Side-chain changes in a minibinder against a Bacteroidota DUF4240 domain-containing protein

Target, the DUF4240 domain-containing protein: MKWYAVRRLVRDRFGKRPDLNAILYLIGINELGMIKDSFEKEEKEDLMHIAICRLFSQDGYFEYQGRDDEGWPHYTTIKPFPKSNLKEQEELIKKRVVQYFEDERLIGE

Starting minibinder: MTEPEKLLAEILKILDNPKVSQQAKLHFLLLYAWLKTANRRNEASGGSSKEARELLDEAIIEVKKAILEVRAKALQN

None of these binders was made or assayed, so all structures and binding outcomes here are computed predictions.

1. The first variant changed binder L to I at position 30, in helix 2, and K to E at position 65, in helix 3. The starting design had no reliable placement on the target, so neither old residue had assignable contacts. The variant was predicted to be the stronger binder and became the working design. I30 sat against target I52, F56, F81, Q89 and I93, while E65 formed a salt bridge with target K83. A good fit in a mostly hydrophobic patch and a complementary charge could both have helped, but this comparison did not separate them.

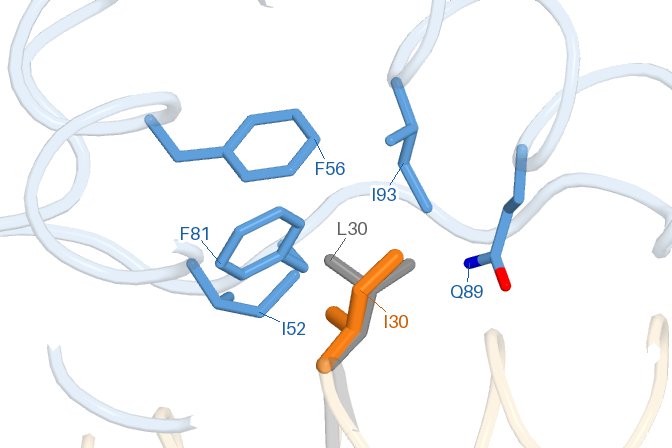
L to I at binder position 30 beside target I52, F56, F81, Q89 and I93, with the old side chain gray, the new one orange and target residues blue. Throughout, dashed lines are the polar contacts of just the one model drawn; the text goes by what most predictions agree on, which may be fewer bonds.

2. Binder L29, in helix 2, lay against target M48 and I52. With L to T at position 29, predicted binding was worse, so leucine stayed. The variant could not be placed with confidence. Threonine is shorter and more polar, and probably could not cover those two hydrophobic side chains.

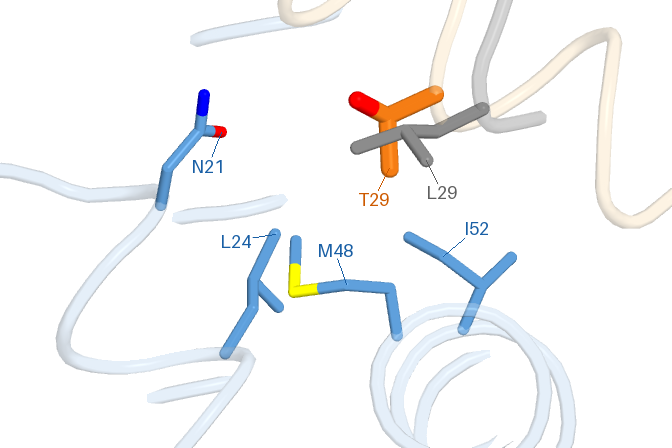
L to T at binder position 29, with target N21, L24, M48 and I52.

3. Changing I to L at position 30 restored the starting residue where isoleucine had touched target I52, F56, F81, Q89 and I93. The modelled interaction suffered, and I30 was retained. Leucine reached only F81 and Q89. Since E65 was still present, this isolated a preference between two isomers, suggesting that isoleucine's branching near the backbone suited the shape of the patch.

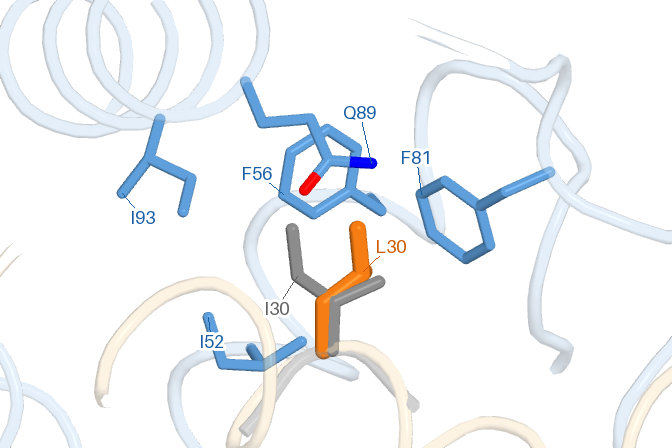
I to L at binder position 30, with target I52, F56, F81, Q89 and I93.

4. Two helix 2 changes came together, T to V at position 37 and A to E at position 38. Binder T37 had rested on target F62, Y75, T76 and T77, while A38 only grazed T77. Expected affinity fell sharply, and neither change was kept. No dependable bound arrangement emerged. Losing the threonine hydroxyl or adding a charge at the edge of the contact could each have been responsible.

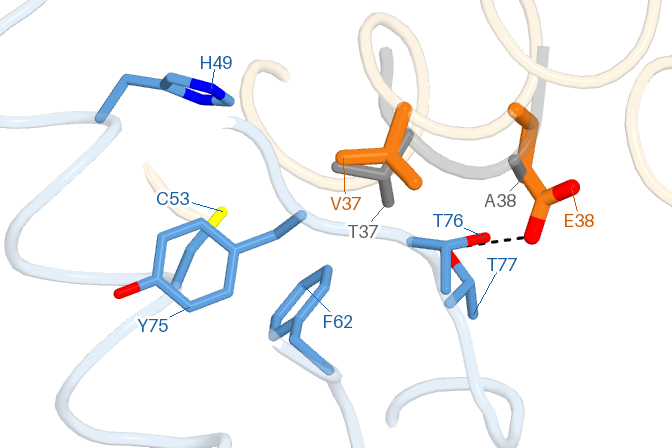
T to V at binder position 37 and A to E at 38, with target F62, Y75, T76 and T77.

5. The next variant carried Q to F at position 23, where the helix 2 glutamine had touched target L86 and hydrogen-bonded to target E90. It was computed to be a weaker binder than the working design and was set aside. Its position on the target was uncertain. Phenylalanine cannot supply that hydrogen bond, and its ring was probably a poor neighbor for a carboxylate.

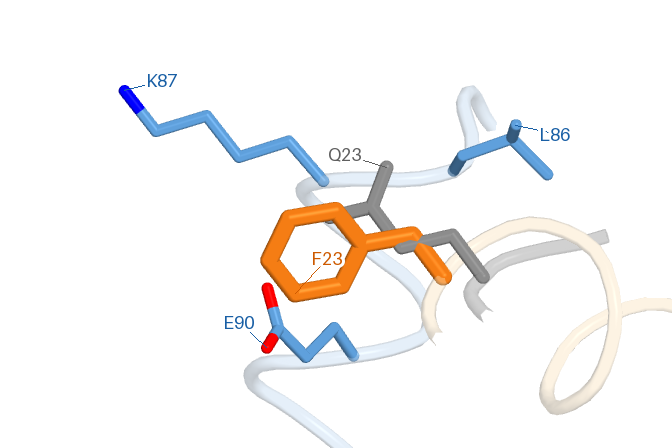
Q to F at binder position 23, with target L86, K87 and E90.

6. This variant combined L to H at position 26 with I to Y at position 30, both in helix 2. L26 had contacted target L20, E90 and I93, and I30 the patch around target F56 and F81. Predicted binding was worse, and both changes were dropped. There was no trustworthy complex to inspect. Both put polar rings where aliphatic side chains had fitted, so either may have disturbed the packing.

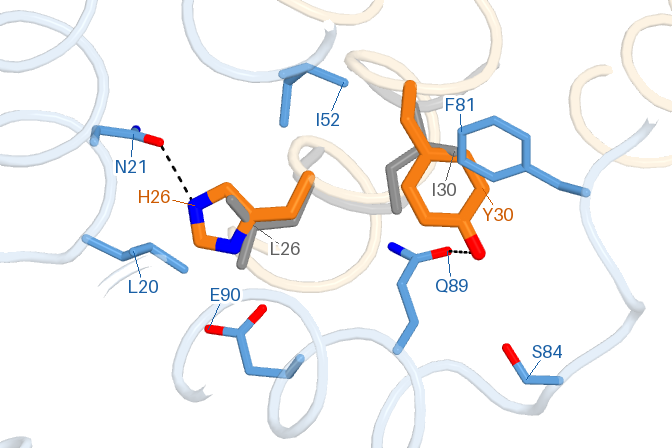
L to H at binder position 26 and I to Y at 30, with target L20, I52, F81, Q89 and E90.

7. Binder H27, in helix 2, touched target L86 and Q89 and hydrogen-bonded to the latter. With H to R at position 27, the modelled interaction benefited, and arginine joined the working design. R27 touched the same pair, though without the hydrogen bond in this model. Elsewhere, binder Q22 gained a hydrogen bond to target N21, and binder D16 no longer sat near the like-charged target E45. Packing of binder Q23 on target E90 and of binder Y32 on target H49 was lost. The local contacts did not explain the gain, which may have come from a small shift across the interface.

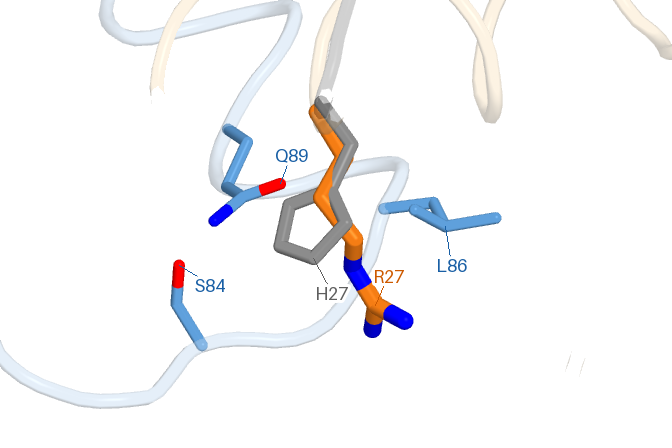
H to R at binder position 27, with target S84, L86 and Q89.

8. In helix 3, E to V at position 58 replaced a glutamate that leaned on target P80. Expected affinity decreased, so E58 remained. Valine hardly reached the proline. Binder I30 and Y32 regained contact with target I52 and H49, respectively, but binder A33 left target F62, binder L55 left target I78, and binder D16 again approached target E45. Glutamate's reach may have mattered more here than added hydrophobicity.

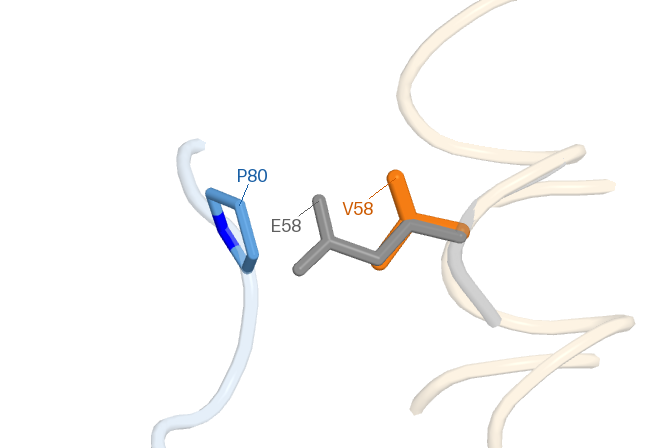
E to V at binder position 58, with target P80.

9. I to L at position 30 was next paired with L to K at position 55. In the working design, I30 touched target F56, F81 and I93, and L55, in helix 3, lay along target T77, I78, K79 and P80. The variant was predicted to be a much weaker binder and was discarded. It had no well-defined placement. Leucine at 30 had already been unfavorable alone, and a charge at 55 plausibly added to the cost, although that change was not isolated.

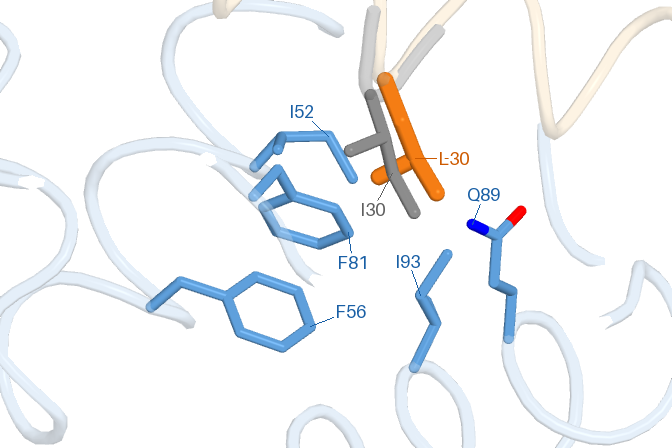
I to L at binder position 30, with target I52, F56, F81, Q89 and I93.

10. Binder Y32, in helix 2, only brushed target H49. With Y to R at position 32, predicted binding was far better, and this variant became the working design. R32 hydrogen-bonded to the backbone of target E45. Its long, positive side chain probably suited the acidic stretch at target E45 and D46. The gain came even though binder T37 lost a hydrogen bond to target T77 and binder D16 moved close to target E45.

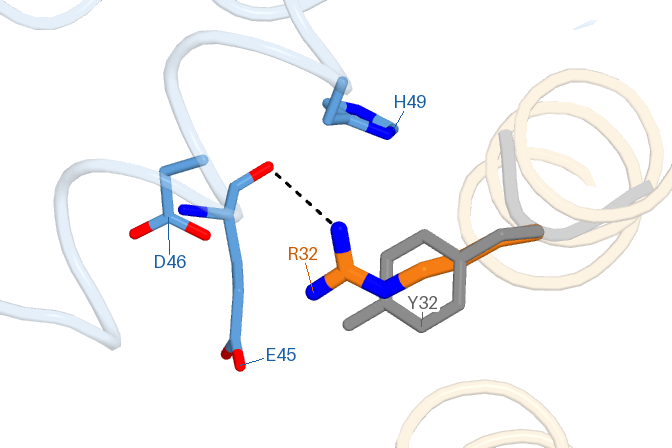
Y to R at binder position 32, with target E45, D46 and H49.

11. E to A at position 65 replaced the helix 3 glutamate that was salt-bridged to target K83. The modelled interaction suffered greatly, and E65 was kept. Alanine made no consistent contact with the target. As this was a single change, and alanine is usually comfortable in a helix, the missing charge pair was the likeliest cause.

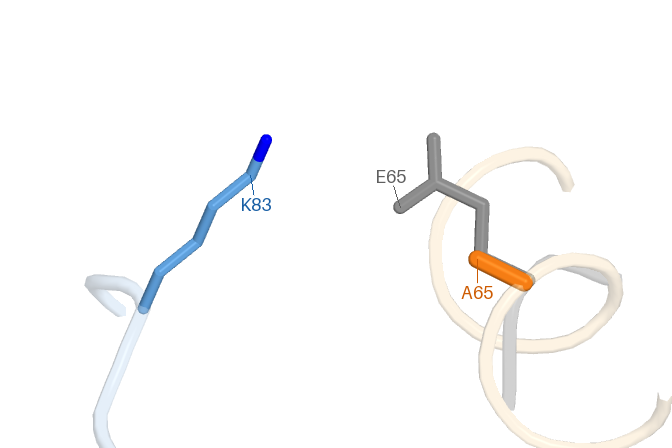
E to A at binder position 65, with target K83.

12. W to L at position 34 and A to N at position 38 were made together in helix 2. W34 had covered target P80 and F81, while A38 made only glancing contact with target T77. Expected affinity dropped steeply, and the working design was unchanged. L34 touched target F62 and F81, and N38 hydrogen-bonded to T77. However, binder T37 and L55 both lost their packing against T77, and L55 also left target I78. The new hydrogen bond apparently did not offset the lost packing, though the cost could not be assigned to one change.

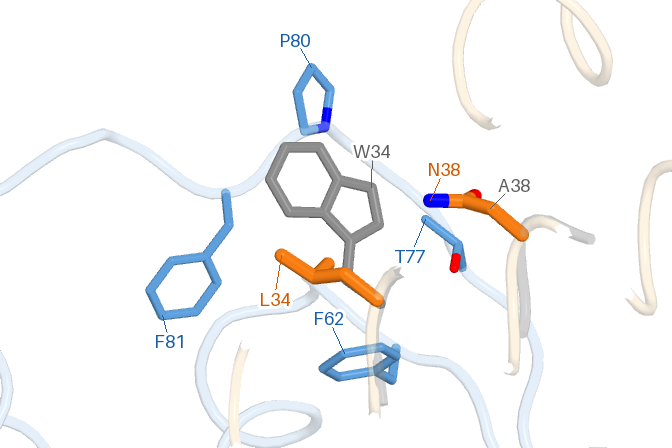
W to L at binder position 34 and A to N at 38, with target F62, T77, P80 and F81.

13. A to F at position 33 enlarged a helix 2 residue that sat against target I52 and F62. This variant was computed to be by far the weaker binder, so alanine stayed. No reliable complex was obtained. Although the neighbors were hydrophobic, there was probably room for a methyl group and too little for a ring.

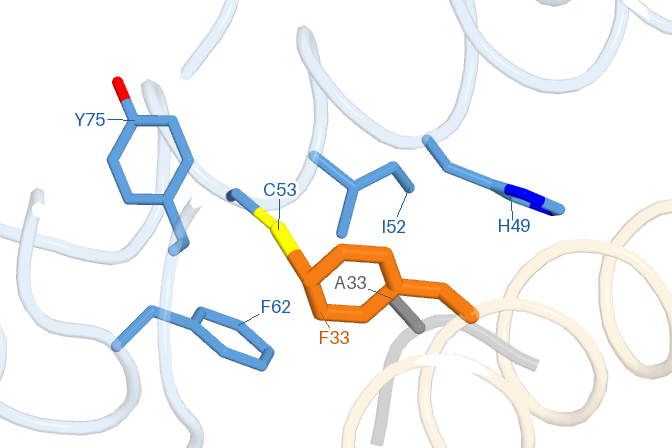
A to F at binder position 33, with target H49, I52, C53, F62 and Y75.

14. W to Y at position 34 put a different aromatic residue in place of the tryptophan on target P80 and F81. Predicted binding was much worse, and W34 was retained. Tyrosine touched only P80. Binder R27 also lost the hydrogen bonds it now made in the working design, to target Q89 and the S84 backbone, and binder L55 lost target I78. Neither tyrosine nor the earlier leucine spanned both P80 and F81, suggesting that the broad indole ring helped seat the binder along this loop.

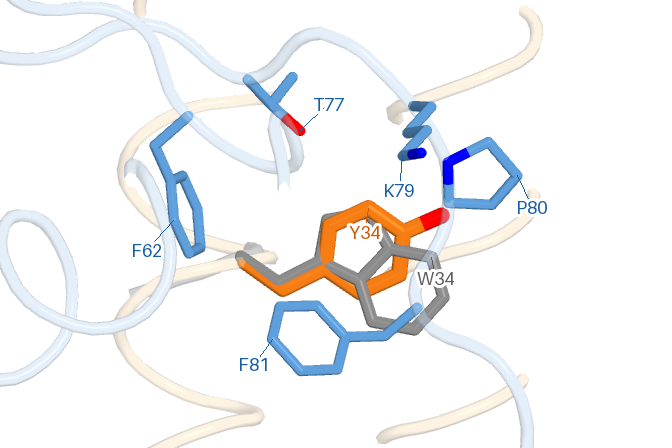
W to Y at binder position 34, with target F62, T77, K79, P80 and F81.

15. Binder T37, in helix 2, was in contact with target F62, T76 and T77. With T to M at position 37, the modelled interaction suffered badly, and the change was not kept. The binding arrangement became uncertain. Methionine may have been too long for the space against the target's strands. Together with the earlier valine-containing variant, this was consistent with a preference for a small polar residue.

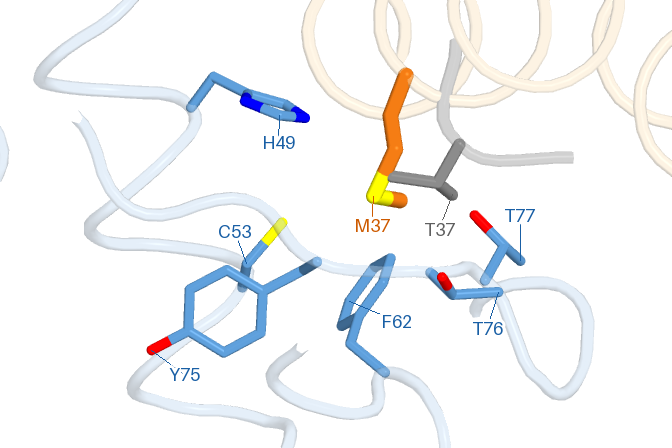
T to M at binder position 37, with target F62, Y75, T76 and T77.

16. R to I at position 27 replaced the helix 2 arginine that lay against target L86 and Q89 and hydrogen-bonded to Q89 and the S84 backbone. Expected affinity decreased greatly, so R27 remained. Isoleucine kept only the packing against Q89. Unlike histidine and arginine, its side chain cannot donate a hydrogen bond, and arginine probably offered the best combination of polarity and reach among the three.

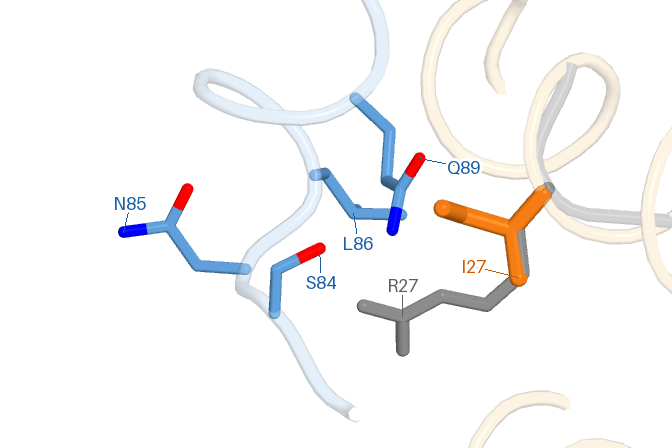
R to I at binder position 27, with target S84, N85, L86 and Q89.

17. R to P at position 32 replaced the arginine that hydrogen-bonded to the backbone of target E45. The variant was predicted to be a far weaker binder and was not carried forward. It could not be positioned reliably. Proline removed the charged donor and, lacking a backbone NH, probably also distorted the middle of helix 2.

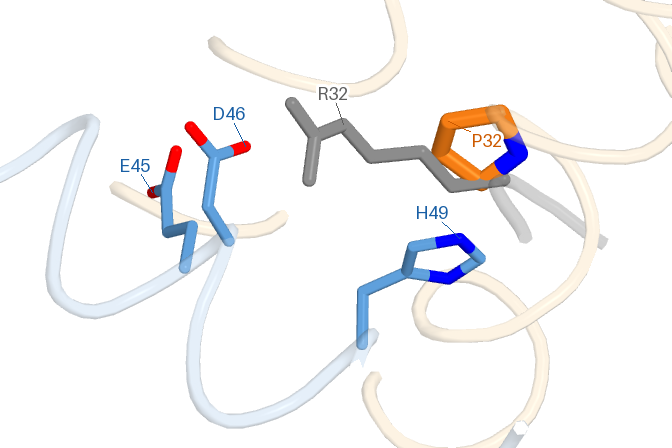
R to P at binder position 32, with target E45, D46 and H49.

The best design overall was variant 10, which carried L to I at position 30, K to E at position 65, H to R at position 27 and Y to R at position 32. It was predicted to bind far better than the starting design, with a confidently modelled interface.

Final sequence: MTEPEKLLAEILKILDNPKVSQQAKLRFLILRAWLKTANRRNEASGGSSKEARELLDEAIIEVKEAILEVRAKALQN

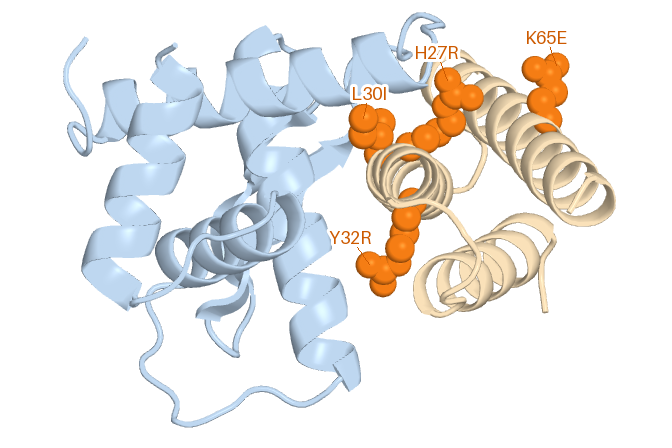
The whole final complex, with the target pale blue, the binder pale orange and the side chains that differ from the start as orange spheres.

For this target, the predictions favored a closely fitted hydrophobic face on binder helix 2. That meant leucine at 29 against target M48 and I52, isoleucine at 30 against target F56, F81 and I93, a small alanine at 33, and tryptophan at 34 across target P80 and F81. A compact threonine at 37 suited the target's strands. Binder L26 and L55 extended the packing, although each was changed only alongside another residue.

Around that face, the predictions favored long polar side chains on the binder: glutamine at 23 for target E90, arginine at 27 for target Q89 and the S84 backbone, and arginine at 32 for the target E45 backbone. On helix 3 they preferred glutamate at 58 to reach target P80 and at 65 to pair with target K83. The changes they disfavored were added bulk at 33 or 37, smaller side chains at 29 or 34, leucine at 30, nonpolar replacements for those polar contacts, and proline within helix 2.